Client: The site on this bacterial 8-oxo-dGTP diphosphatase mixes acidic and basic side chains with small hydrophobic patches. How does a nanobody pair with those charges without being repelled by their neighbours?

The target is: MEPIKVTAAIIIKNGKVFIAQRSKDDELSGKWEFPGGKIESGETPQQCLKRELFEEFGIETKILDYFGESIFDYGNKPIHLLSYFAEHLSGELILQVHQNYKWIESGELDKIDWAAADIELAEQLKQRLTK

The starting nanobody is: EVQLLESGGGEVQPGGSLRLSCAASGFTIYSALMSWYRQAPGKQREWVSEINYFGRTSYAESVKGRFTISRDNAKNTLYLQMSSLRAEDTAVYYCAKVVKLSHYNEKIHWGQGTLVTVKP

In silico complex, binder last:
């Protein structure tokens, strides 16, 4: 089965990393993720991520460099997560999907109750930011 | 109960126009993420357009500049205005309410579909 291609944003502002808490209606309510969304047909990953960040938070962003990827299978639901750095340009955060958000220190990345699909990226990011 | 009822499909010559409608009940269309999808014979269903919670619209590259998504809150109805139609636009078009839960997890409520045929 082909993995579902999903984008994820790594937004860093004032030295802190943006994370969002999954919807309270989600099976994994309370878990945290790097926000993003499924790539629709005809979109580049960057187009997808820019659209999803506005849709979910009401913010305009500039999509920067590719960071990394991971594949995680939730039991016959393989997710291919493609991550990019992104810069918050404008707009006040309004939660449309997620139940909460945080800006955390890079040293806290291994202390967050991550959704399973996001654990590998969080580990990679901590290694990247603490070198 | 969420219900979505599409109409406006039919046969059209290349270069022609059609307007699809989707009457919604069981929820307020203005506060929802609404999309159009389409499925051509023998192909997977593909995203066409959306109008989000803030009223911003997005389009698949293949329809950009030719299709316009809109909504009428008083009638609780979603629209897709299609122009400059091509043979490749032939498909069953579906109205959808999309409930996003996480970066990959979502629930989609589908309409019944309406057939658009662009004659060769």
């Amino acid at each position: 089965m082909e993995p579902i291609k999903v984008t994820a944003a790594i937004i860093i502002k004032n030295g802190k990393v943006f994370i969002a808490q999954r919807s309270k209606d989600d099976e994994l309510s309370g878990k945290w993720e790097f926000p993003g969304g499924k790539i629709e047909s005809g979109e580049t990953p960057q187009q997808c991520l820019k659209r999803e960040l506005f849709e979910e938070f009401g913010i305009e962003t500039k999509i920067l460099d590719y960071f990394g990827e991971s594949i995680f299978d939730y039991g016959n639901k393989p997710i291919h997560l493609l991550s990019y750095f992104a810069e918050h340009l404008s707009g006040e955060l309004i939660l449309q999907v997620h139940q909460n958000y945080k800006w955390i220190e890079s040293g806290e990345l291994d202390k967050i109750d991550w959704a399973a699909a996001d654990i590998e990226l969080a580990e990679q990011l901590k290694q990247r930011l603490t070198k | 109960e969420v219900q979505l009822l599409e109409s406006g499909g039919g046969e059209v010559q290349p270069g022609g126009s059609l307007r699809l409608s989707c009457a919604a009940s069981g929820f307020t269309i203005y506060s929802a993420l609404m999309s159009w999808y389409r499925q051509a014979p023998g192909k997977q269903r593909e995203w066409v357009s959306e109008i989000n919670y803030f009223g911003r619209t997005s389009y698949a590259e293949s329809v950009k500049g030719r299709f316009t998504i809109s909504r009428d809150n008083a009638k609780n109805t979603l629209y897709l205005q299609m122009s400059s139609l091509r043979a490749e636009d032939t498909a069953v078009y579906y109205c959808a309410k999309v409930v996003k839960l996480s970066h990959y997890n979502e629930k989609i409520h589908w309409g019944q579909g309406t057939l658009v045929t662009v004659k060769p």

Consultant: Numbering sequentially along each chain, its CDR3 puts Lys100 against target Glu52 and Glu55, and His103 among target Val6, Glu33 and Asp118. CDR2 covers the patch around target Phe54 and Ile94. Every structure and binding outcome here is computed, not measured.

Client: Is the mutant with L101I and N105Q an upgrade or a downgrade?

Consultant: A large predicted downgrade. Binder Leu101 rests against target Ser23, Asp25 and Asp26, while binder Asn105 hydrogen-bonds to that same Asp26. Different branching or a longer amide may spoil the fit, but the mutant cannot be placed reliably.

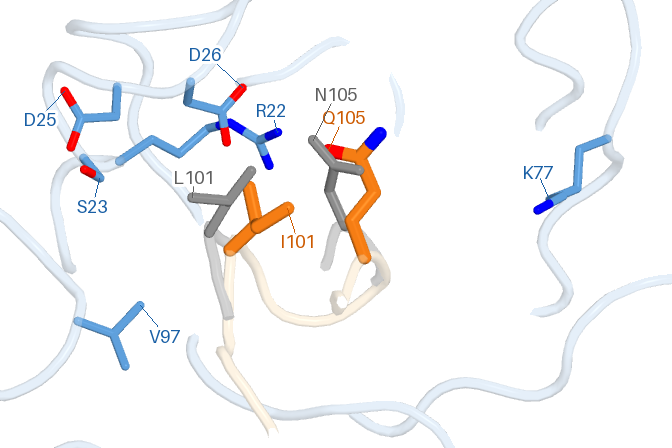
L101I and N105Q near target Ser23, Asp25 and Asp26, with old side chains gray, new ones orange and target residues blue. Here and below, any dashes link polar atoms that lie close in one sampled model; a bond that most other predictions lack is treated as absent in the text.

Client: What's the effect of Y53K with H103Q?

Consultant: Negative, by prediction. Binder Tyr53 touches target Glu55 and Gln96, and binder His103 hydrogen-bonds to target Glu33 and Asp118. Flexible side chains may replace these rings poorly, though their new positions are uncertain.

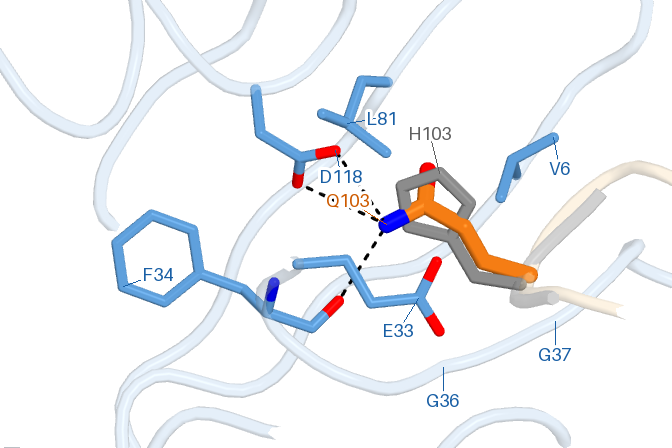
H103Q among target Val6, Glu33 and Asp118.

Client: Is Y53F with K100V deleterious to binding?

Consultant: Yes, it is predicted to be severely so. Valine cannot make the salt bridges that binder Lys100 forms with target Glu52 and Glu55. That is a plausible cause, but no dependable complex emerges, and the missing tyrosine hydroxyl could also matter.

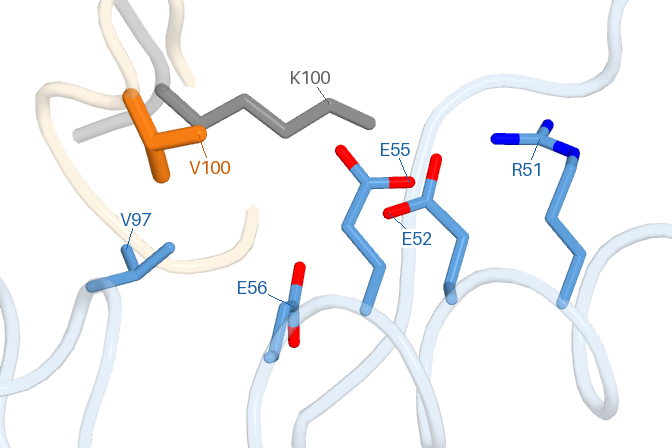
K100V laid onto the baseline pose, beside target Glu52 and Glu55.

Client: Is the mutant with Y53I and H103R a stronger binder?

Consultant: No, it is modelled as weaker, with its placement unresolved. Binder His103 fits against target Val6, Gly36 and Leu81, where arginine may be too long. Isoleucine also removes the aromatic ring beside target Gln96.

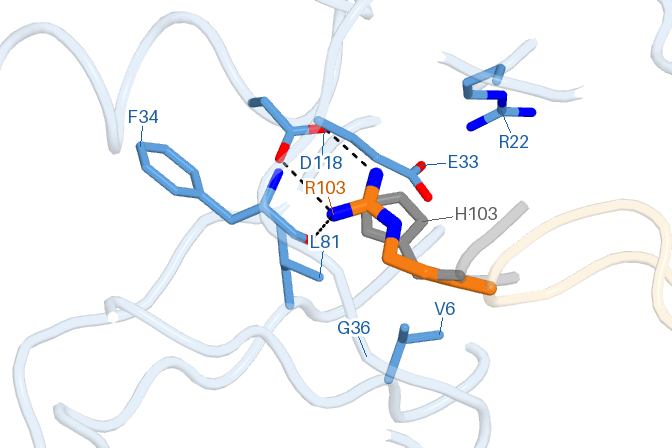
H103R near target Glu33, Leu81 and Asp118.

Client: What's the binding outcome of F54Y with S102T?

Consultant: A large computed reduction. Binder Phe54 nestles against the target's own Phe54 and Ile94, and binder Ser102 hydrogen-bonds to target Arg22. An added hydroxyl or methyl might crowd these spots, although there is no trustworthy pose to confirm it.

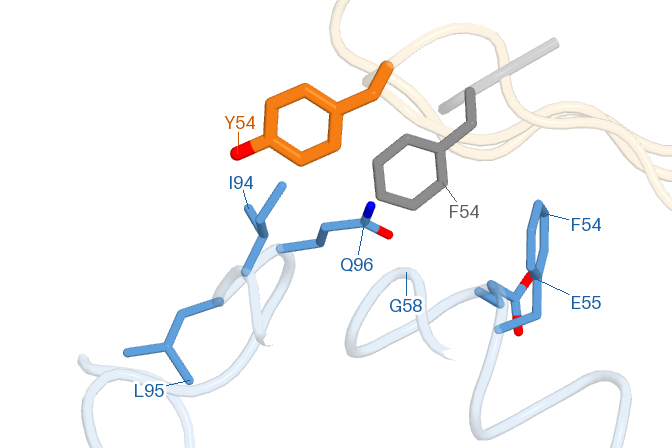
F54Y beside target Phe54, Ile94 and Gln96.

Client: Do E106R and K107R strengthen the binder's hold?

Consultant: Yes, predicted binding is far stronger, and this becomes the baseline. Binder Glu106 pairs with target Lys38, whereas Arg106 pairs with target Glu40, despite the lysine's nearby positive charge. Binder Lys100 also gains a salt bridge to target Glu56. Neither residue at binder position 107 makes a lasting contact, but the two substitutions cannot be credited separately.

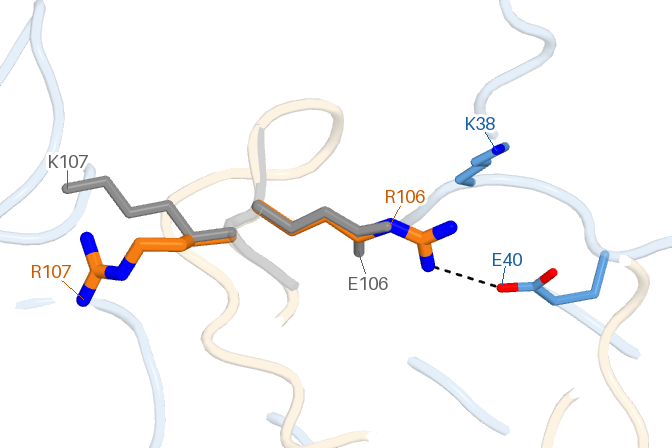
E106R and K107R with target Lys38 and Glu40.

Client: Is R56F with L101R a step up or down?

Consultant: A long step down in the model. Binder Arg101 gains a salt bridge to target Asp25 but lacks leucine's backbone hydrogen bond to target Ser23. Binder Phe56 gives up the bridge to target Glu60, and the nanobody shifts. The new charge pair apparently cannot repay those losses.

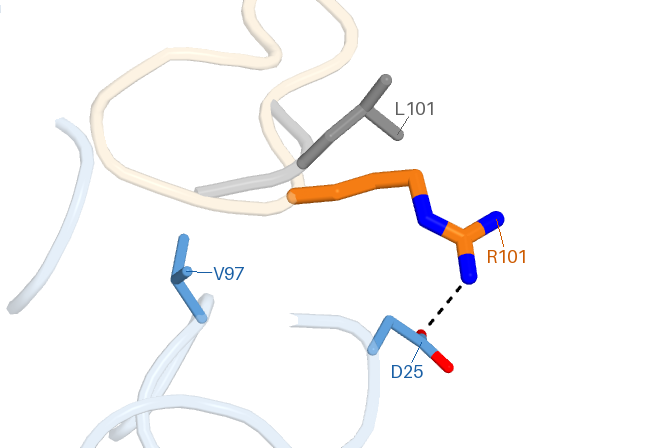
L101R near target Asp25 and Val97, with the old binder laid onto the new pose.

Client: Briefly, what effect do N52K and H103I have?

Consultant: A strongly negative one is expected. Binder Asn52 touches target Glu55, so lysine looks attractive, but it may not fit. Isoleucine cannot supply histidine's side-chain hydrogen bonds to target Glu33 and Asp118. How this mutant would dock is unclear.

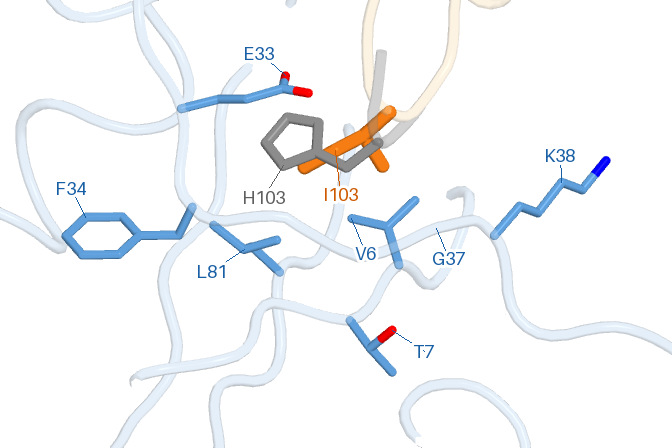
H103I among target Val6, Glu33 and Leu81.

Client: Are Y53T and L101I harmful to binding?

Consultant: Yes, very, according to the prediction. Binder Thr53 only grazes target Gln96, and binder Ile101 loses leucine's hold on target Ser23, Asp25 and Asp26. The nanobody moves, separating its Trp47 from target Glu40 and Glu43. Both mutants containing L101I fare badly, suggesting that hydrophobicity alone is insufficient there.

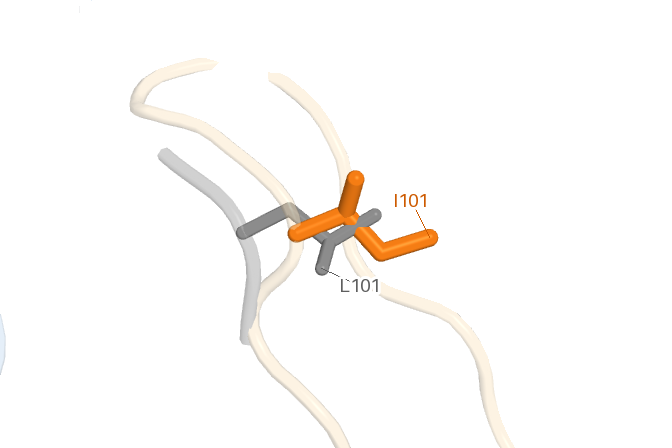
L101I with the old binder laid onto the new pose and no target residue close enough to draw.

Client: Does the mutant with L101S and H103Y bind more tightly?

Consultant: No, its computed binding is much weaker. Binder Ser101 merely brushes target Val97, leaving leucine's contacts behind. Binder Tyr103 still lies against target Val6 and Glu33, but without histidine's hydrogen bonds. The pose shifts, perhaps because both anchors loosen together.

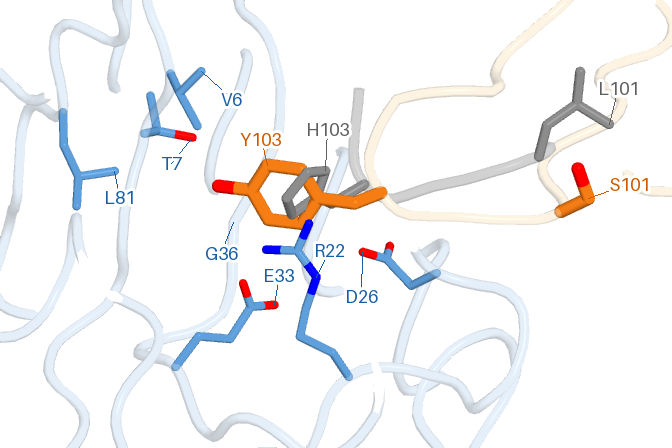
H103Y and L101S with target Val6, Asp26 and Glu33, the old binder laid onto the new pose.

Client: What comes of N52R with Y104R?

Consultant: A steep drop in predicted binding, with no settled arrangement. Binder Tyr104 lies among target Val6, Arg22, Tyr74, Lys77 and Ile79, so arginine there could meet like-charge repulsion. Arginine at binder position 52 may also be too bulky beside target Glu55.

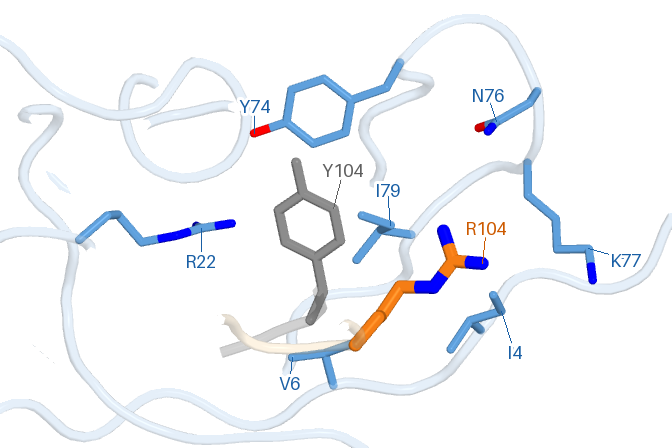
Y104R near target Arg22, Tyr74 and Lys77.

Client: Do E50W and S102K tighten the grip?

Consultant: No, modelled binding gets far weaker. Tryptophan removes binder Glu50's salt bridge to target Arg51, while lysine brings positive charge where serine hydrogen-bonds to target Arg22. Both seem poor matches for these arginines, though the new contacts are undetermined.

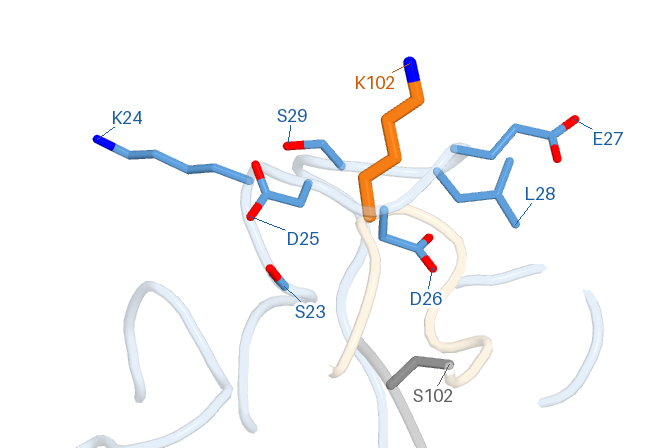
S102K laid onto the baseline pose, near target Asp25, Asp26 and Glu27.

Client: Is R56I with K100R an upgrade or a downgrade?

Consultant: A major downgrade is predicted. Isoleucine forfeits binder Arg56's bridge to target Glu60. Arginine keeps the charge of binder Lys100 but may fit differently among target Glu52, Glu55 and Glu56. With no reliable pose, either could be responsible.

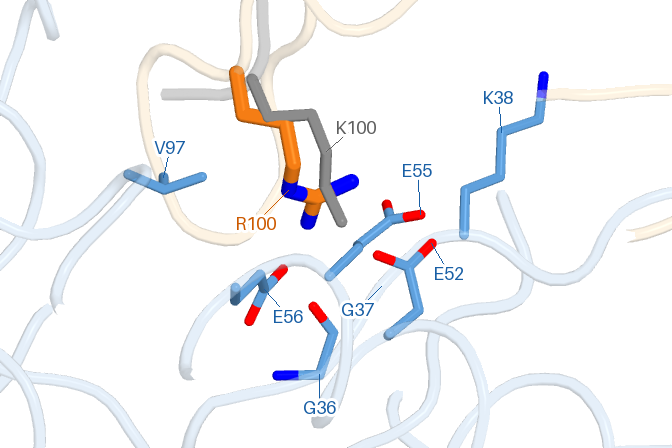
K100R laid onto the baseline pose, beside target Glu52, Glu55 and Glu56.

Client: How would you sum up the effect of N52H with S102Y?

Consultant: Sharply negative in the calculation. Binder Asn52 and Ser102 are small residues touching target Glu55 and Arg22, respectively. Rings may overfill those spaces, although the mutant's geometry remains in doubt.

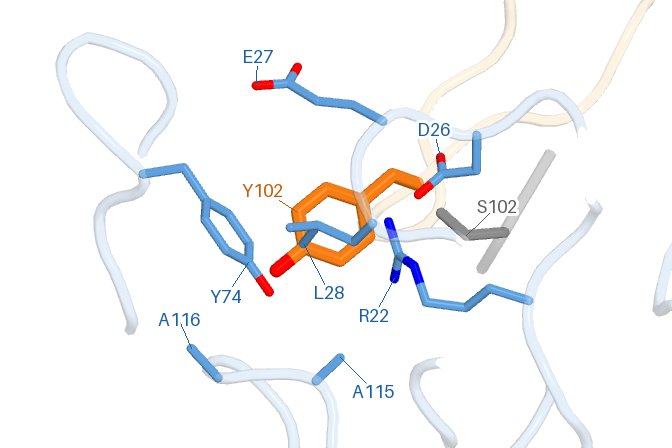
S102Y laid onto the baseline pose, near target Arg22, Leu28 and Tyr74.

Client: Is Y30S with Y104T deleterious?

Consultant: No, it is predicted to be advantageous, and it becomes the baseline. Binder Thr104 keeps the hydrogen bond to target Arg22 and contact with target Val6 and Ile79, while letting go of target Tyr74 and Lys77. Binder Glu61 gains a backbone hydrogen bond to target Gly42. Binder position 30 has no persistent contact either way, so the contacts do not fully explain the gain.

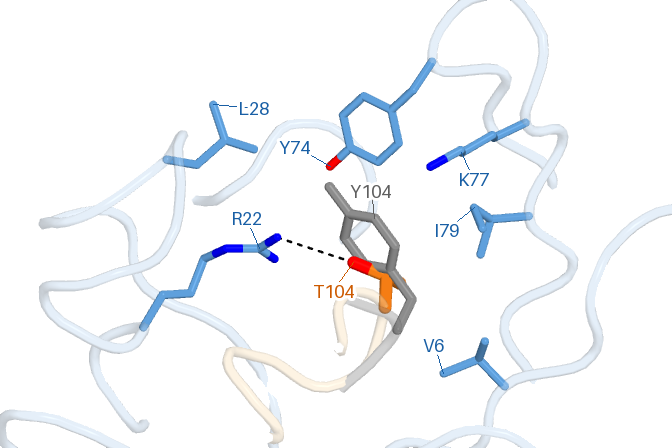
Y104T among target Val6, Arg22 and Ile79.

Client: Is the mutant with T104D and R106Q a stronger binder?

Consultant: Yes, stronger by prediction, and it is the new baseline. Binder Asp104 forms salt bridges with target Arg22 and Lys77, which neutral threonine cannot do. These may outweigh its closeness to target Glu33. Binder Gln106 loses the bridge to target Glu40 but also removes a positive charge beside target Lys38. Either substitution could contribute.

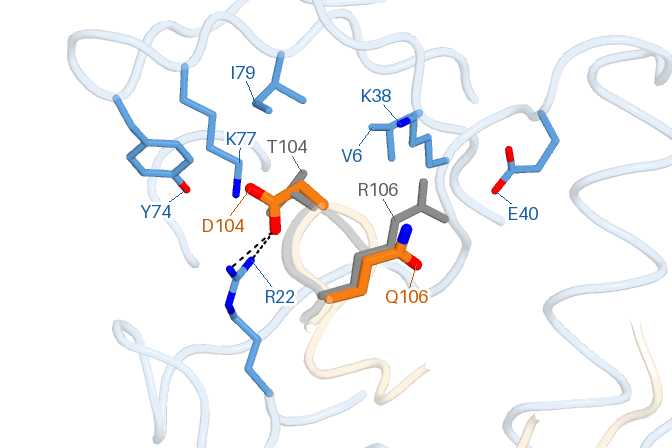
T104D and R106Q with target Arg22, Lys38, Glu40 and Lys77.

Client: What's the binding outcome of L33N with K100Y?

Consultant: A large expected reduction, without a credible docked structure. Binder Leu33 leans on target Glu55, and binder Lys100 bridges to target Glu52 and Glu55. As with K100V, leaving those acids without their positive partner is a likely cost.

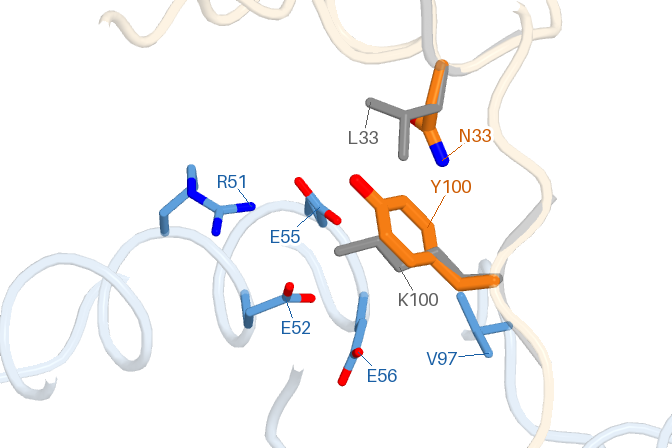
K100Y and L33N laid onto the baseline pose, near target Glu52 and Glu55.

Client: On this baseline, do Y53I and H103R strengthen the hold?

Consultant: No, predicted binding gets far weaker. Binder Ile53 still touches target Gln96, and binder Arg103 forms salt bridges with target Glu33 and Asp118. However, it sits near positive target Arg22 and lacks histidine's backbone hydrogen bond to target Lys38. Those costs may outweigh the bridges, though the contacts hardly explain so large a drop.

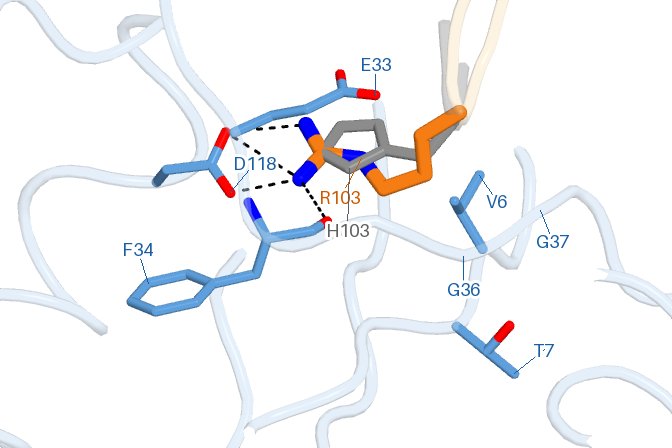
H103R among target Val6, Glu33 and Asp118.

Client: Which design comes out best overall?

Consultant: The one carrying Y30S, Y104D, E106Q and K107R relative to the start. It is predicted to bind far better than the starting nanobody, with a confidently modelled interface.

Its sequence is: EVQLLESGGGEVQPGGSLRLSCAASGFTISSALMSWYRQAPGKQREWVSEINYFGRTSYAESVKGRFTISRDNAKNTLYLQMSSLRAEDTAVYYCAKVVKLSHDNQRIHWGQGTLVTVKP

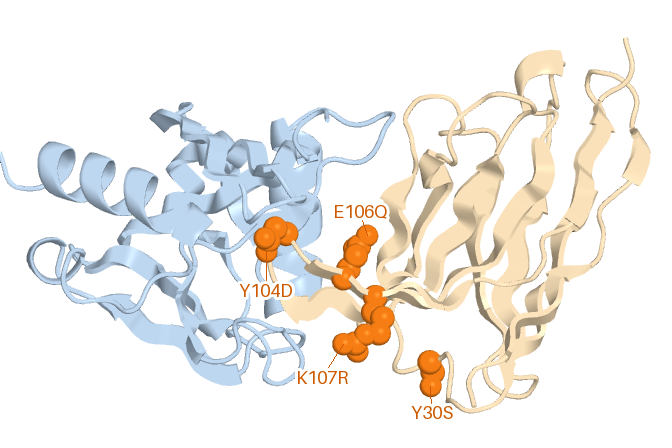
The final complex, with the target pale blue, the binder pale orange and side chains that differ from the start as orange spheres.

Client: So what does this target want from a binder?

Consultant: The predictions favor a CDR3 that matches each local charge with a side chain of suitable size. That means lysine at 100 for target Glu52 and Glu55, histidine at 103 beside target Glu33 and Asp118, and a small residue at 104, preferably aspartate, for target Arg22 and Lys77. Binder Leu101, Ser102 and Asn105 hold the target stretch from Arg22 to Glu27, while binder position 106 needs no salt bridge.

In CDR2, they favor keeping Glu50 and Arg56 opposite target Arg51 and Glu60, along with a compact Asn52 and aromatic rings at 53 and 54. They disfavor removing those charge pairs, enlarging binder positions 52 or 102, and replacing binder Lys100, Leu101 or His103, even with similar residues. Because the substitutions come in pairs, each preference for a single position remains an inference.